# Antibody Fv variants against bacterial glycine cleavage system H protein

Target sequence: MAEYRDDRYYVESHEWILTDGDTATVGISDFAQEELGDIVYVEADSVGESLEKGEIFGSVESVKVASDLFMPIDGEVLEFNEVLEEEPELINEDAYAAWIIKIKVSDPSQIDDLLDAEKYQEIAE

Starting Fv: VH: QVQLQESGAGLVKPSETLSLTCGVAGGPIGIYHWSWIRQPPGKGLEWIGEIFRNGKTSYNPSLKSRVTISVDTSKSQFSLKLSSVTAADTAVYYCARLSRISTPDDAGNYWGQGTLVTVSS VL: DIQMTQSPSILSASVGDRVTITCRASQSIINQLAWYQQKPGKAPTLVIYDASKLQSGVPSRFSGTESGTEFTLTISSLQPDDFATYYCQQSASSYATFGQGTKLEIK

Predicted starting complex, target first:
Amino acid sequence: MAEYRDDRYYVESHEWILTDGDTATVGISDFAQEELGDIVYVEADSVGESLEKGEIFGSVESVKVASDLFMPIDGEVLEFNEVLEEEPELINEDAYAAWIIKIKVSDPSQIDDLLDAEKYQEIAE
Amino acid sequence: QVQLQESGAGLVKPSETLSLTCGVAGGPIGIYHWSWIRQPPGKGLEWIGEIFRNGKTSYNPSLKSRVTISVDTSKSQFSLKLSSVTAADTAVYYCARLSRISTPDDAGNYWGQGTLVTVSS
Amino acid sequence: DIQMTQSPSILSASVGDRVTITCRASQSIINQLAWYQQKPGKAPTLVIYDASKLQSGVPSRFSGTESGTEFTLTISSLQPDDFATYYCQQSASSYATFGQGTKLEIK
């Protein structure tokens, strides 16, 4: 059974977002990493860009498939988690510890439209 | 600049409820994580719990049955209640904004000065 | 629950020494670890965030490294102002957890 953490919010495309003030981290859910299988590559060449909700910020590749990564809310991409360049499999180990990007949040109220862990679990499973 | 200040009774009798309030000045309250941490005299830091937007809380499992953290956004305050105290609950209590996310511009770590609460007959 | 095991509990050193303090996490926390300094009677202050990044205003003699679940704080040349207690803290889970602390005292 996949883990669902209640300290963050989710979107239907399986990204999670954890906010604190006007900043956030974004990654993929435990459910998503289970569905992808062994992850071999992660990229986010969007550092420095301001992106809208639903825009692609990067991609993740597994031995089975490549998937785009979508912005859960509007924001400026501040940072890519560089440990994932060397060890992308850390996402499989703990998808919630393995944040992919940090963003500057322009409108924190956008979080109110996202799925909490309970609602996301209903959609994922 | 964010400033935090603990207030509440410094002496609590065994079996009663320890109650503290943290006043927050210089910043918004509703979108950050607000924590209580304690430190028994001469000992290390122990995280008690936090409160986040929409009243969500997370508590230290060893204290969870006795802890309530709440927020009053209209007063820019958050509070701690710890029930059924014993001498083991004597500590300096800190309120804090502990960053879950740090950036070079704002590490997001702000602590109150701490207040000693003694549990004694 | 993520447990943080910090060592040593007490470290005696002289001005000018290179010192290291270690924390081990009970499970992977990637780079979600902070180091705090605490002086007597004061609240803790942040030294290192994201395991290896120096907080603004902290002298460059402080550094942090990680290897797997082991995290190290290093002070390359100890100064009088550095005698304090140091704590690691993980932020990877819903429950923040501190190490037990290391008291760095003058030899």
């Amino acid at each position: 059974m996949a883990e669902y953490r209640d300290d963050r919010y989710y979107v239907e495309s399986h990204e999670w977002i954890l906010t604190d003030g006007d900043t956030a981290t974004v990654g993929i859910s435990d459910f998503a990493q289970e569905e992808l299988g062994d992850i071999v590559y992660v990229e986010a060449d969007s550092v420095g860009e301001s992106l809208e909700k639903g825009e692609i910020f990067g991609s993740v590749e597994s031995v089975k498939v490549a998937s785009d990564l979508f912005m859960p809310i509007d924001g400026e991409v501040l940072e890519f988690n560089e440990v994932l360049e060397e060890e992308p499999e850390l996402i499989n180990e703990d998808a919630y510890a393995a944040w992919i990007i940090k963003i500057k949040v322009s409108d924190p109220s956008q979080i109110d439209d996202l799925l909490d862990a309970e609602k996301y679990q209903e959609i994922a499973e | 600049q964010v400033q935090l200040q603990e207030s509440g009774a410094g002496l609590v009798k065994p079996s009663e409820t320890l109650s503290l309030t943290c006043g927050v000045a210089g910043g918004p309250i509703g979108i950050y994580h607000w924590s209580w941490i304690r430190q028994p005299p001469g000992k290390g830091l122990e995280w008690i719990g936090e409160i986040f937007r929409n009243g969500k809380t997370s508590y230290n499992p060893s204290l969870k049955s006795r802890v309530t953290i709440s927020v009053d956004t209209s007063k820019s305050q958050f509070s701690l209640k710890l029930s059924s105290v014993t001498a083991a609950d004597t500590a300096v209590y800190y309120c804090a904004r502990l960053s879950r996310i740090s950036t070079p511009d704002d590490a997001g770590n702000y602590w109150g000065q701490g207040t000693l609460v003694t549990v004694s007959s | 629950d993520i447990q943080m095991t910090q060592s040593p509990s007490i470290l005696s050193a002289s001005v000018g020494d290179r010192v290291t303090i270690t924390c081990r996490a009970s499970q992977s926390i990637i780079n979600q670890l902070a180091w705090y300094q605490q002086k007597p009677g004061k609240a803790p202050t942040l030294v290192i965030y994201d395991a290896s990044k120096l907080q603004s205003g902290v002298p460059s003699r402080f550094s942090g490294t990680e290897s797997g679940t082991e995290f190290t704080l290093t002070i390359s040349s100890l100064q009088p102002d550095d005698f304090a207690t140091y704590y690691c803290q993980q932020s990877a889970s819903s429950y923040a957890t501190f190490g037990q602390g290391t008291k760095l005292e003058i030899k």

The site centred on two target strands, L18–D20 and T23–T25, and the turn at G21 between them. The antibody's heavy chain (HC) covered this hairpin and reached the target's K102 and its loop at D6 and D7. The light chain (LC) lay alongside, against target E79, N81, L90 and A97–W99.

All structures and effects described here were predicted by computation and judged at the interface, not measured. Binder residues carry HC or LC, and unprefixed residues belong to the target. Numbering is sequential along each chain and follows no antibody scheme. Each trial was compared with the baseline, the best design up to that point.

## The heavy-chain loops around D20 and D7

In trial 1, HC Y32N was expected to weaken the complex. The tyrosine had rested against D20 and G21, whereas asparagine made a hydrogen bond to the G21 backbone. HC H33 also lost its hydrogen bonds to D20. New polar contacts, including a salt bridge from HC R97 to D20, apparently did not make up for these losses.

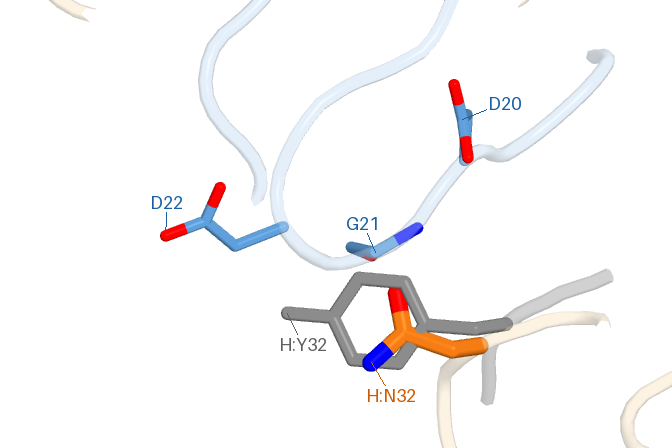
HC Y32N beside D20, G21 and D22, with the old side chain in gray, the new one in orange and target residues in blue. The close-ups each come from a single predicted structure, whose polar contacts are dashed; the text counts only contacts that most of the models share.

Trial 2 introduced HC I101K, and modelled binding fell sharply. The isoleucine had nestled against both hairpin strands and K102, but the lysine variant could not be placed reliably. A long, charged side chain probably suited this close-packed spot poorly, especially beside another lysine.

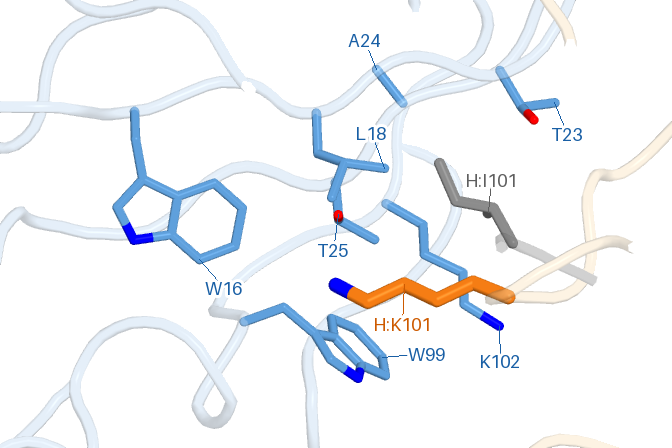
HC I101K laid onto the earlier design's pose, among L18, T23, A24, T25 and K102.

The mutation in trial 3 was HC H33Y, and predicted binding worsened. Histidine had lain against D20 and hydrogen-bonded to it, while tyrosine only grazed T19 and D20. The larger ring seemed unable to reproduce that close polar fit.

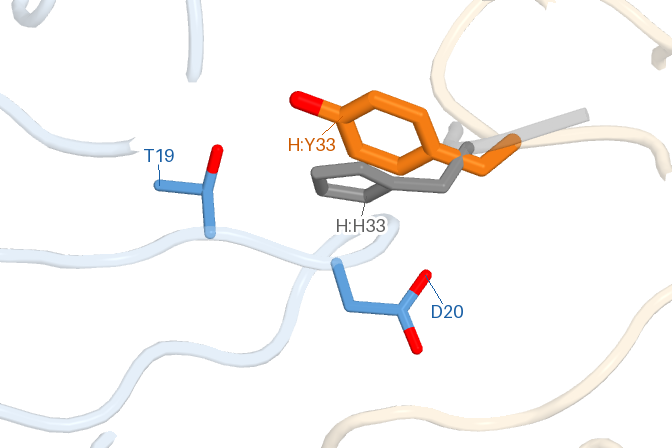
HC H33Y next to T19 and D20.

Introduced together in trial 4, HC H33Y and HC S102G were predicted to impair binding severely. No dependable pose emerged. The serine had bonded to K102 through its backbone, and since the pair fared worse than HC H33Y alone, glycine probably added harm, perhaps by loosening CDR-H3.

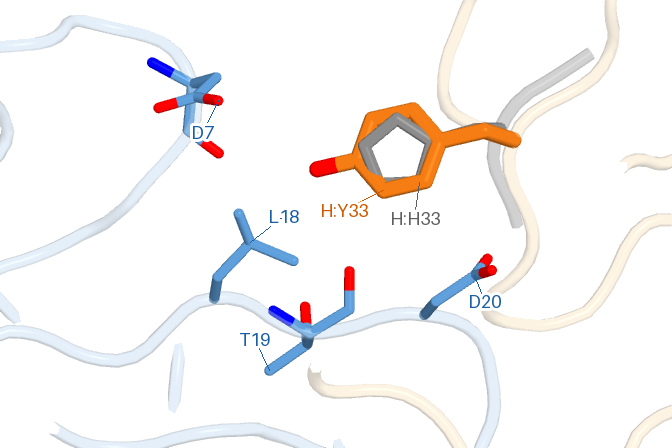
HC H33Y in the double variant, laid onto the earlier design's pose near D7, L18, T19 and D20.

Carrying HC K56S and HC R100L in trial 5, the modelled complex appeared far less stable than the baseline. The lysine had bonded to the D6 backbone, and the arginine had formed a salt bridge with D7 and touched L18. Removing both positive charges beside an acidic loop was a plausible cause, but the pose was uncertain and neither mutation was tested alone.

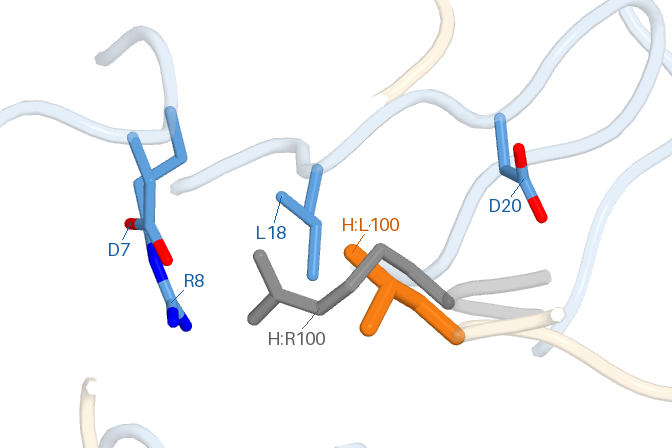
HC R100L with D7, R8, L18 and D20.

## The hairpin and its light-chain flank

In trial 6, HC I31H with LC Q32D was expected to weaken the complex greatly. HC I31 had touched G21 and P108, with a backbone hydrogen bond to G21, while LC Q32 had bonded to the A97 backbone and leaned on W99. The pose shifted, putting the histidine against E49, L51, E55 and I56 and leaving the aspartate without a steady partner. Either mutation could have been responsible.

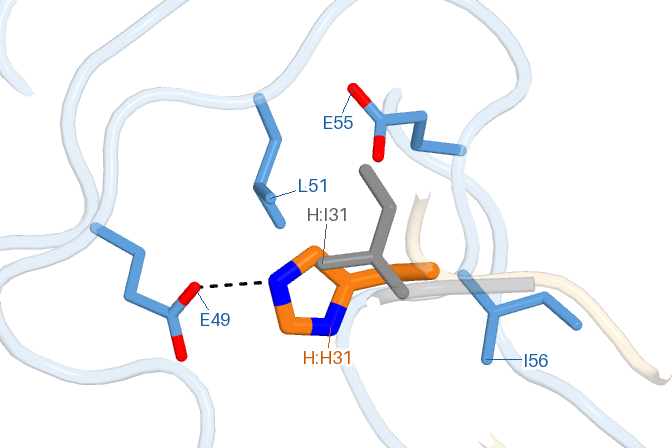
HC I31H near E49, L51, E55 and I56, with the old binder laid onto the new pose.

After HC I101V in trial 7, modelled binding rose. Valine, one carbon smaller, kept the contacts with D20, T23, A24, T25 and K102 and gave up those with L18 and T19. The contacts alone did not explain the gain, though a smaller branched side chain may have sat more easily against the strands. This variant replaced the starting design as the baseline.

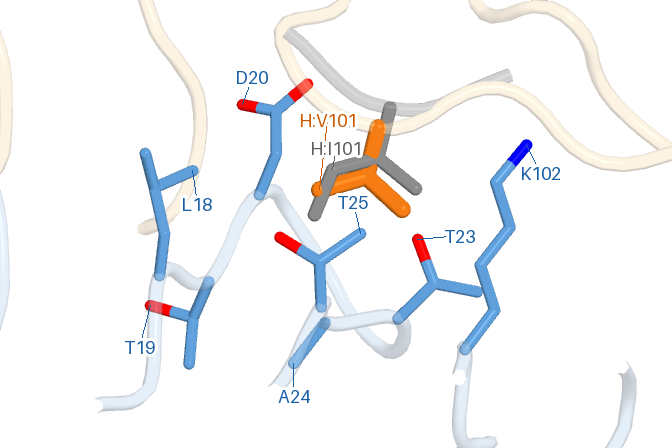
HC I101V against L18–D20, T23–T25 and K102.

Trial 8 paired HC R53N with LC S52T, and predicted binding improved. The arginine had reached I111 and formed a salt bridge with D112, whereas asparagine hydrogen-bonded to the backbone and side chain of T19. HC H33 exchanged its bonds to D20 for one to the T19 backbone, HC N54 bonded to the D6 backbone, and the HC V101 backbone bonded to D20.

LC position 52 made no lasting contact with either residue in place, so the heavy-chain change was the likelier cause, although it was not isolated. Both mutations were carried forward.

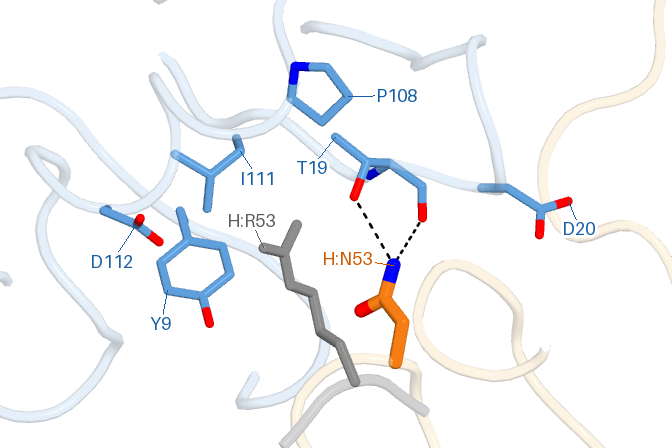
HC R53N with Y9, T19, D20, I111 and D112.

When introduced into this baseline in trial 9, the reversion HC V101I was predicted to impair binding. Isoleucine again touched L18 and T19, but its backbone no longer bonded to D20, and HC H33 and HC N53 lost their bonds to the T19 backbone. Valine thus ranked higher in both backgrounds, suggesting that the extra bulk was unhelpful.

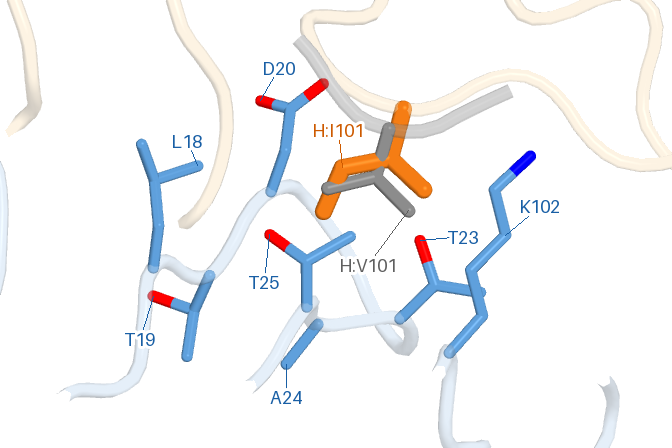
HC V101I against L18–D20, T23–T25 and K102.

With HC S102N and LC Q32M in trial 10, the modelled complex appeared about as stable as the baseline. Asparagine preserved the serine's backbone bond to K102. Methionine lost the glutamine's hydrogen bond to the A97 backbone but lay against both A97 and W99, possibly an even exchange. Neither mutation was kept.

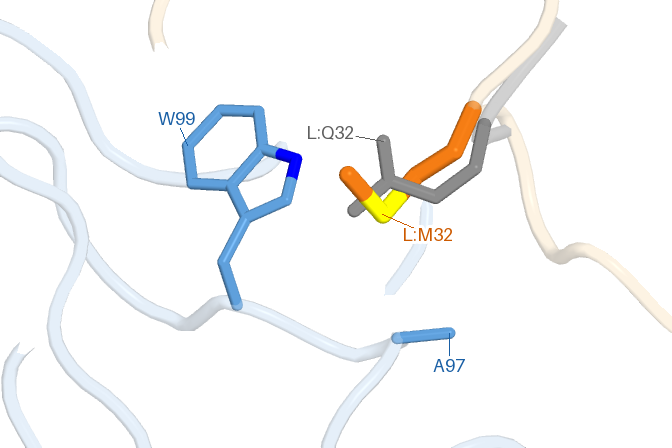
LC Q32M beside A97 and W99.

In trial 11, HC N54M with HC V101M was expected to weaken the complex substantially. HC N54 had bonded to the D6 backbone and touched Y9, and its replacement found no stable contact. HC M101 reached L18 but lost K102 and the backbone bond to D20, and the bonds to the T19 backbone also disappeared. The result fitted a preference for compact residues at HC 101, although the two effects could not be separated.

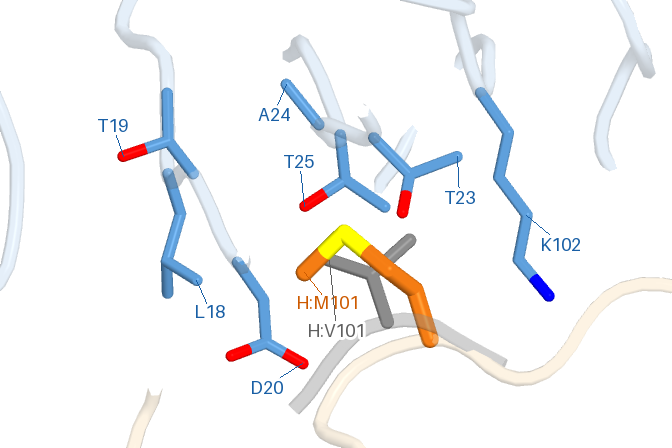
HC V101M among L18–D20, T23–T25 and K102.

## Heavy-chain packing at G21 and D7

Modelled binding moved downward after HC I31Q in trial 12. Glutamine retained the backbone hydrogen bond with G21 but lost the isoleucine's packing there. HC H33 returned to bonding with D20, and both it and HC N53 released the T19 backbone. Nonpolar contact with the turn may have helped hold these neighbours in place.

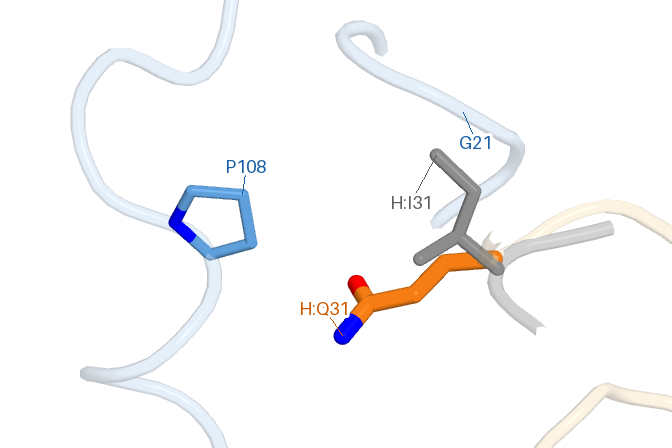
HC I31Q near G21 and P108.

Trial 13 tested HC I31R, and predicted binding worsened greatly. The Fv adopted a different pose, in which the arginine had left G21 to form salt bridges with D45 and E49 and further contacts around E55 and I56. As in trial 6, new contacts on this acidic patch seemed a poor substitute for the original arrangement.

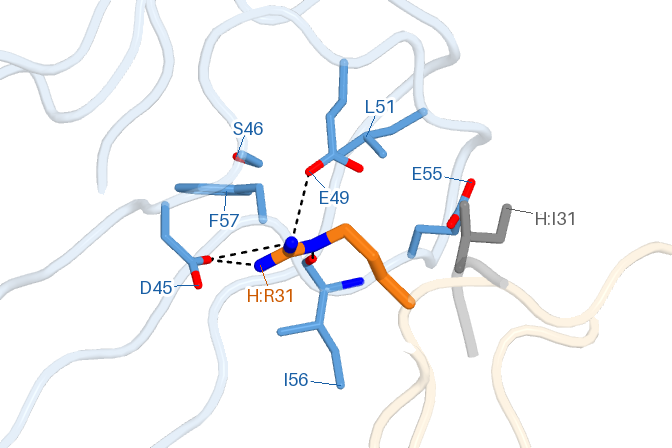
HC I31R near D45, E49, L51, E55 and I56, with the old binder laid onto the new pose.

Introduced in trial 14, HC F52I was predicted to impair binding. The phenylalanine had rested on D7, while isoleucine made no consistent contact, and HC H33 and HC N53 lost their hydrogen bonds to T19. The ring probably supplied a reach and breadth that the shorter side chain lacked. The trial 8 design remained the baseline.

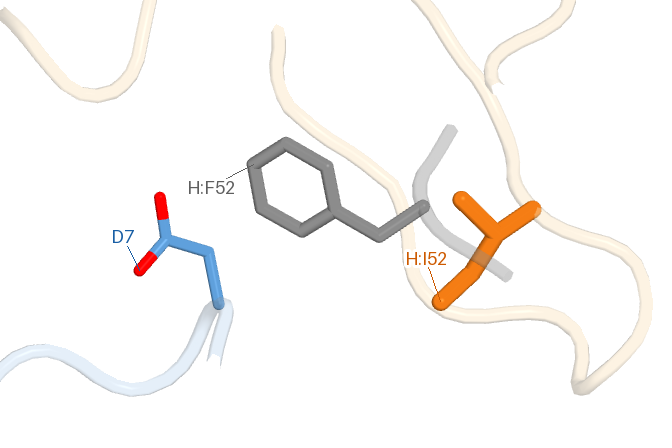
HC F52I beside D7.

## CDR-H3 and CDR-L3 at K102 and R5

Carrying HC S102P and LC S94I in trial 15, the modelled complex appeared more stable than the baseline. Proline kept the backbone bond to K102, and the isoleucine only brushed R5 and D7, where serine had brushed R5. HC H33 gained a backbone bond to D20 and HC V101 reached L18. HC R100 lost its contact with L18 and its salt bridge with D7, but also its closeness to the like-charged R8.

Proline may have stiffened CDR-H3 in a useful shape, consistent with the apparent cost of glycine there, but neither mutation was tested alone. Both were kept.

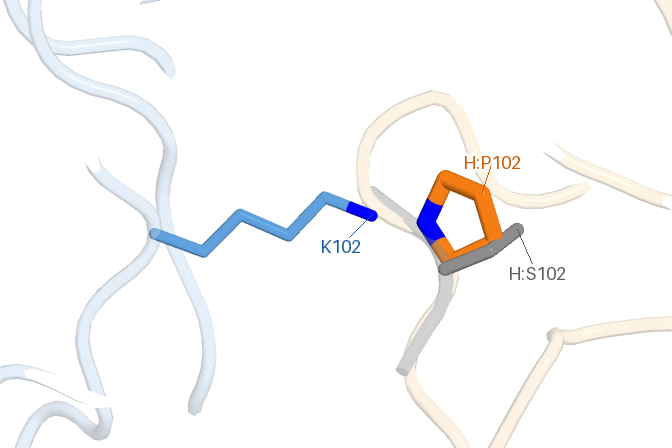
HC S102P next to K102.

## The whole interface

The trial 15 design was the best overall, with predicted binding far better than that of the start. It carried HC R53N, HC I101V, HC S102P, LC S52T and LC S94I.

Final Fv: VH: QVQLQESGAGLVKPSETLSLTCGVAGGPIGIYHWSWIRQPPGKGLEWIGEIFNNGKTSYNPSLKSRVTISVDTSKSQFSLKLSSVTAADTAVYYCARLSRVPTPDDAGNYWGQGTLVTVSS VL: DIQMTQSPSILSASVGDRVTITCRASQSIINQLAWYQQKPGKAPTLVIYDATKLQSGVPSRFSGTESGTEFTLTISSLQPDDFATYYCQQSASIYATFGQGTKLEIK

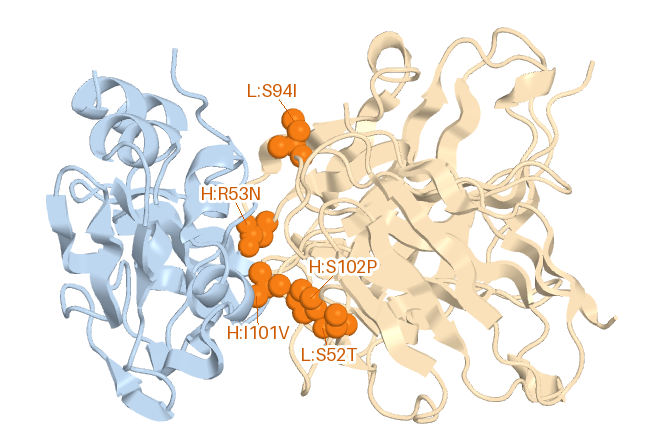
The final complex, with the target in pale blue, the binder in pale orange and side chains that differ from the start as orange spheres.

The predictions favored a close fit around the L18–T25 hairpin. That meant a small, branched hydrophobic residue at HC 101, with valine ahead of isoleucine, along with isoleucine at HC 31 and tyrosine at HC 32 to cover the turn. Histidine at HC 33 and asparagine at HC 53 supplied hydrogen bonds to the T19 backbone, whose loss repeatedly accompanied weaker predicted binding. HC 102 bonded to K102 through its backbone and accommodated proline.

Around that core, the favored design placed an aromatic ring at HC 52 against D7, with HC N54 and HC K56 engaging D6. LC I30 provided nonpolar contact with L90, A97 and A98, while LC D50 and LC K53 paired with K102 and E79, although these light-chain positions were never varied.

The predictions argued against long or charged side chains at HC 101, polar or charged ones at HC 31, a larger ring at HC 33, and loss of the rings at HC 32 and HC 52. On the evidence of paired mutations, they also disfavored glycine at HC 102 and removing the positive charges at HC 56 and HC 100 together.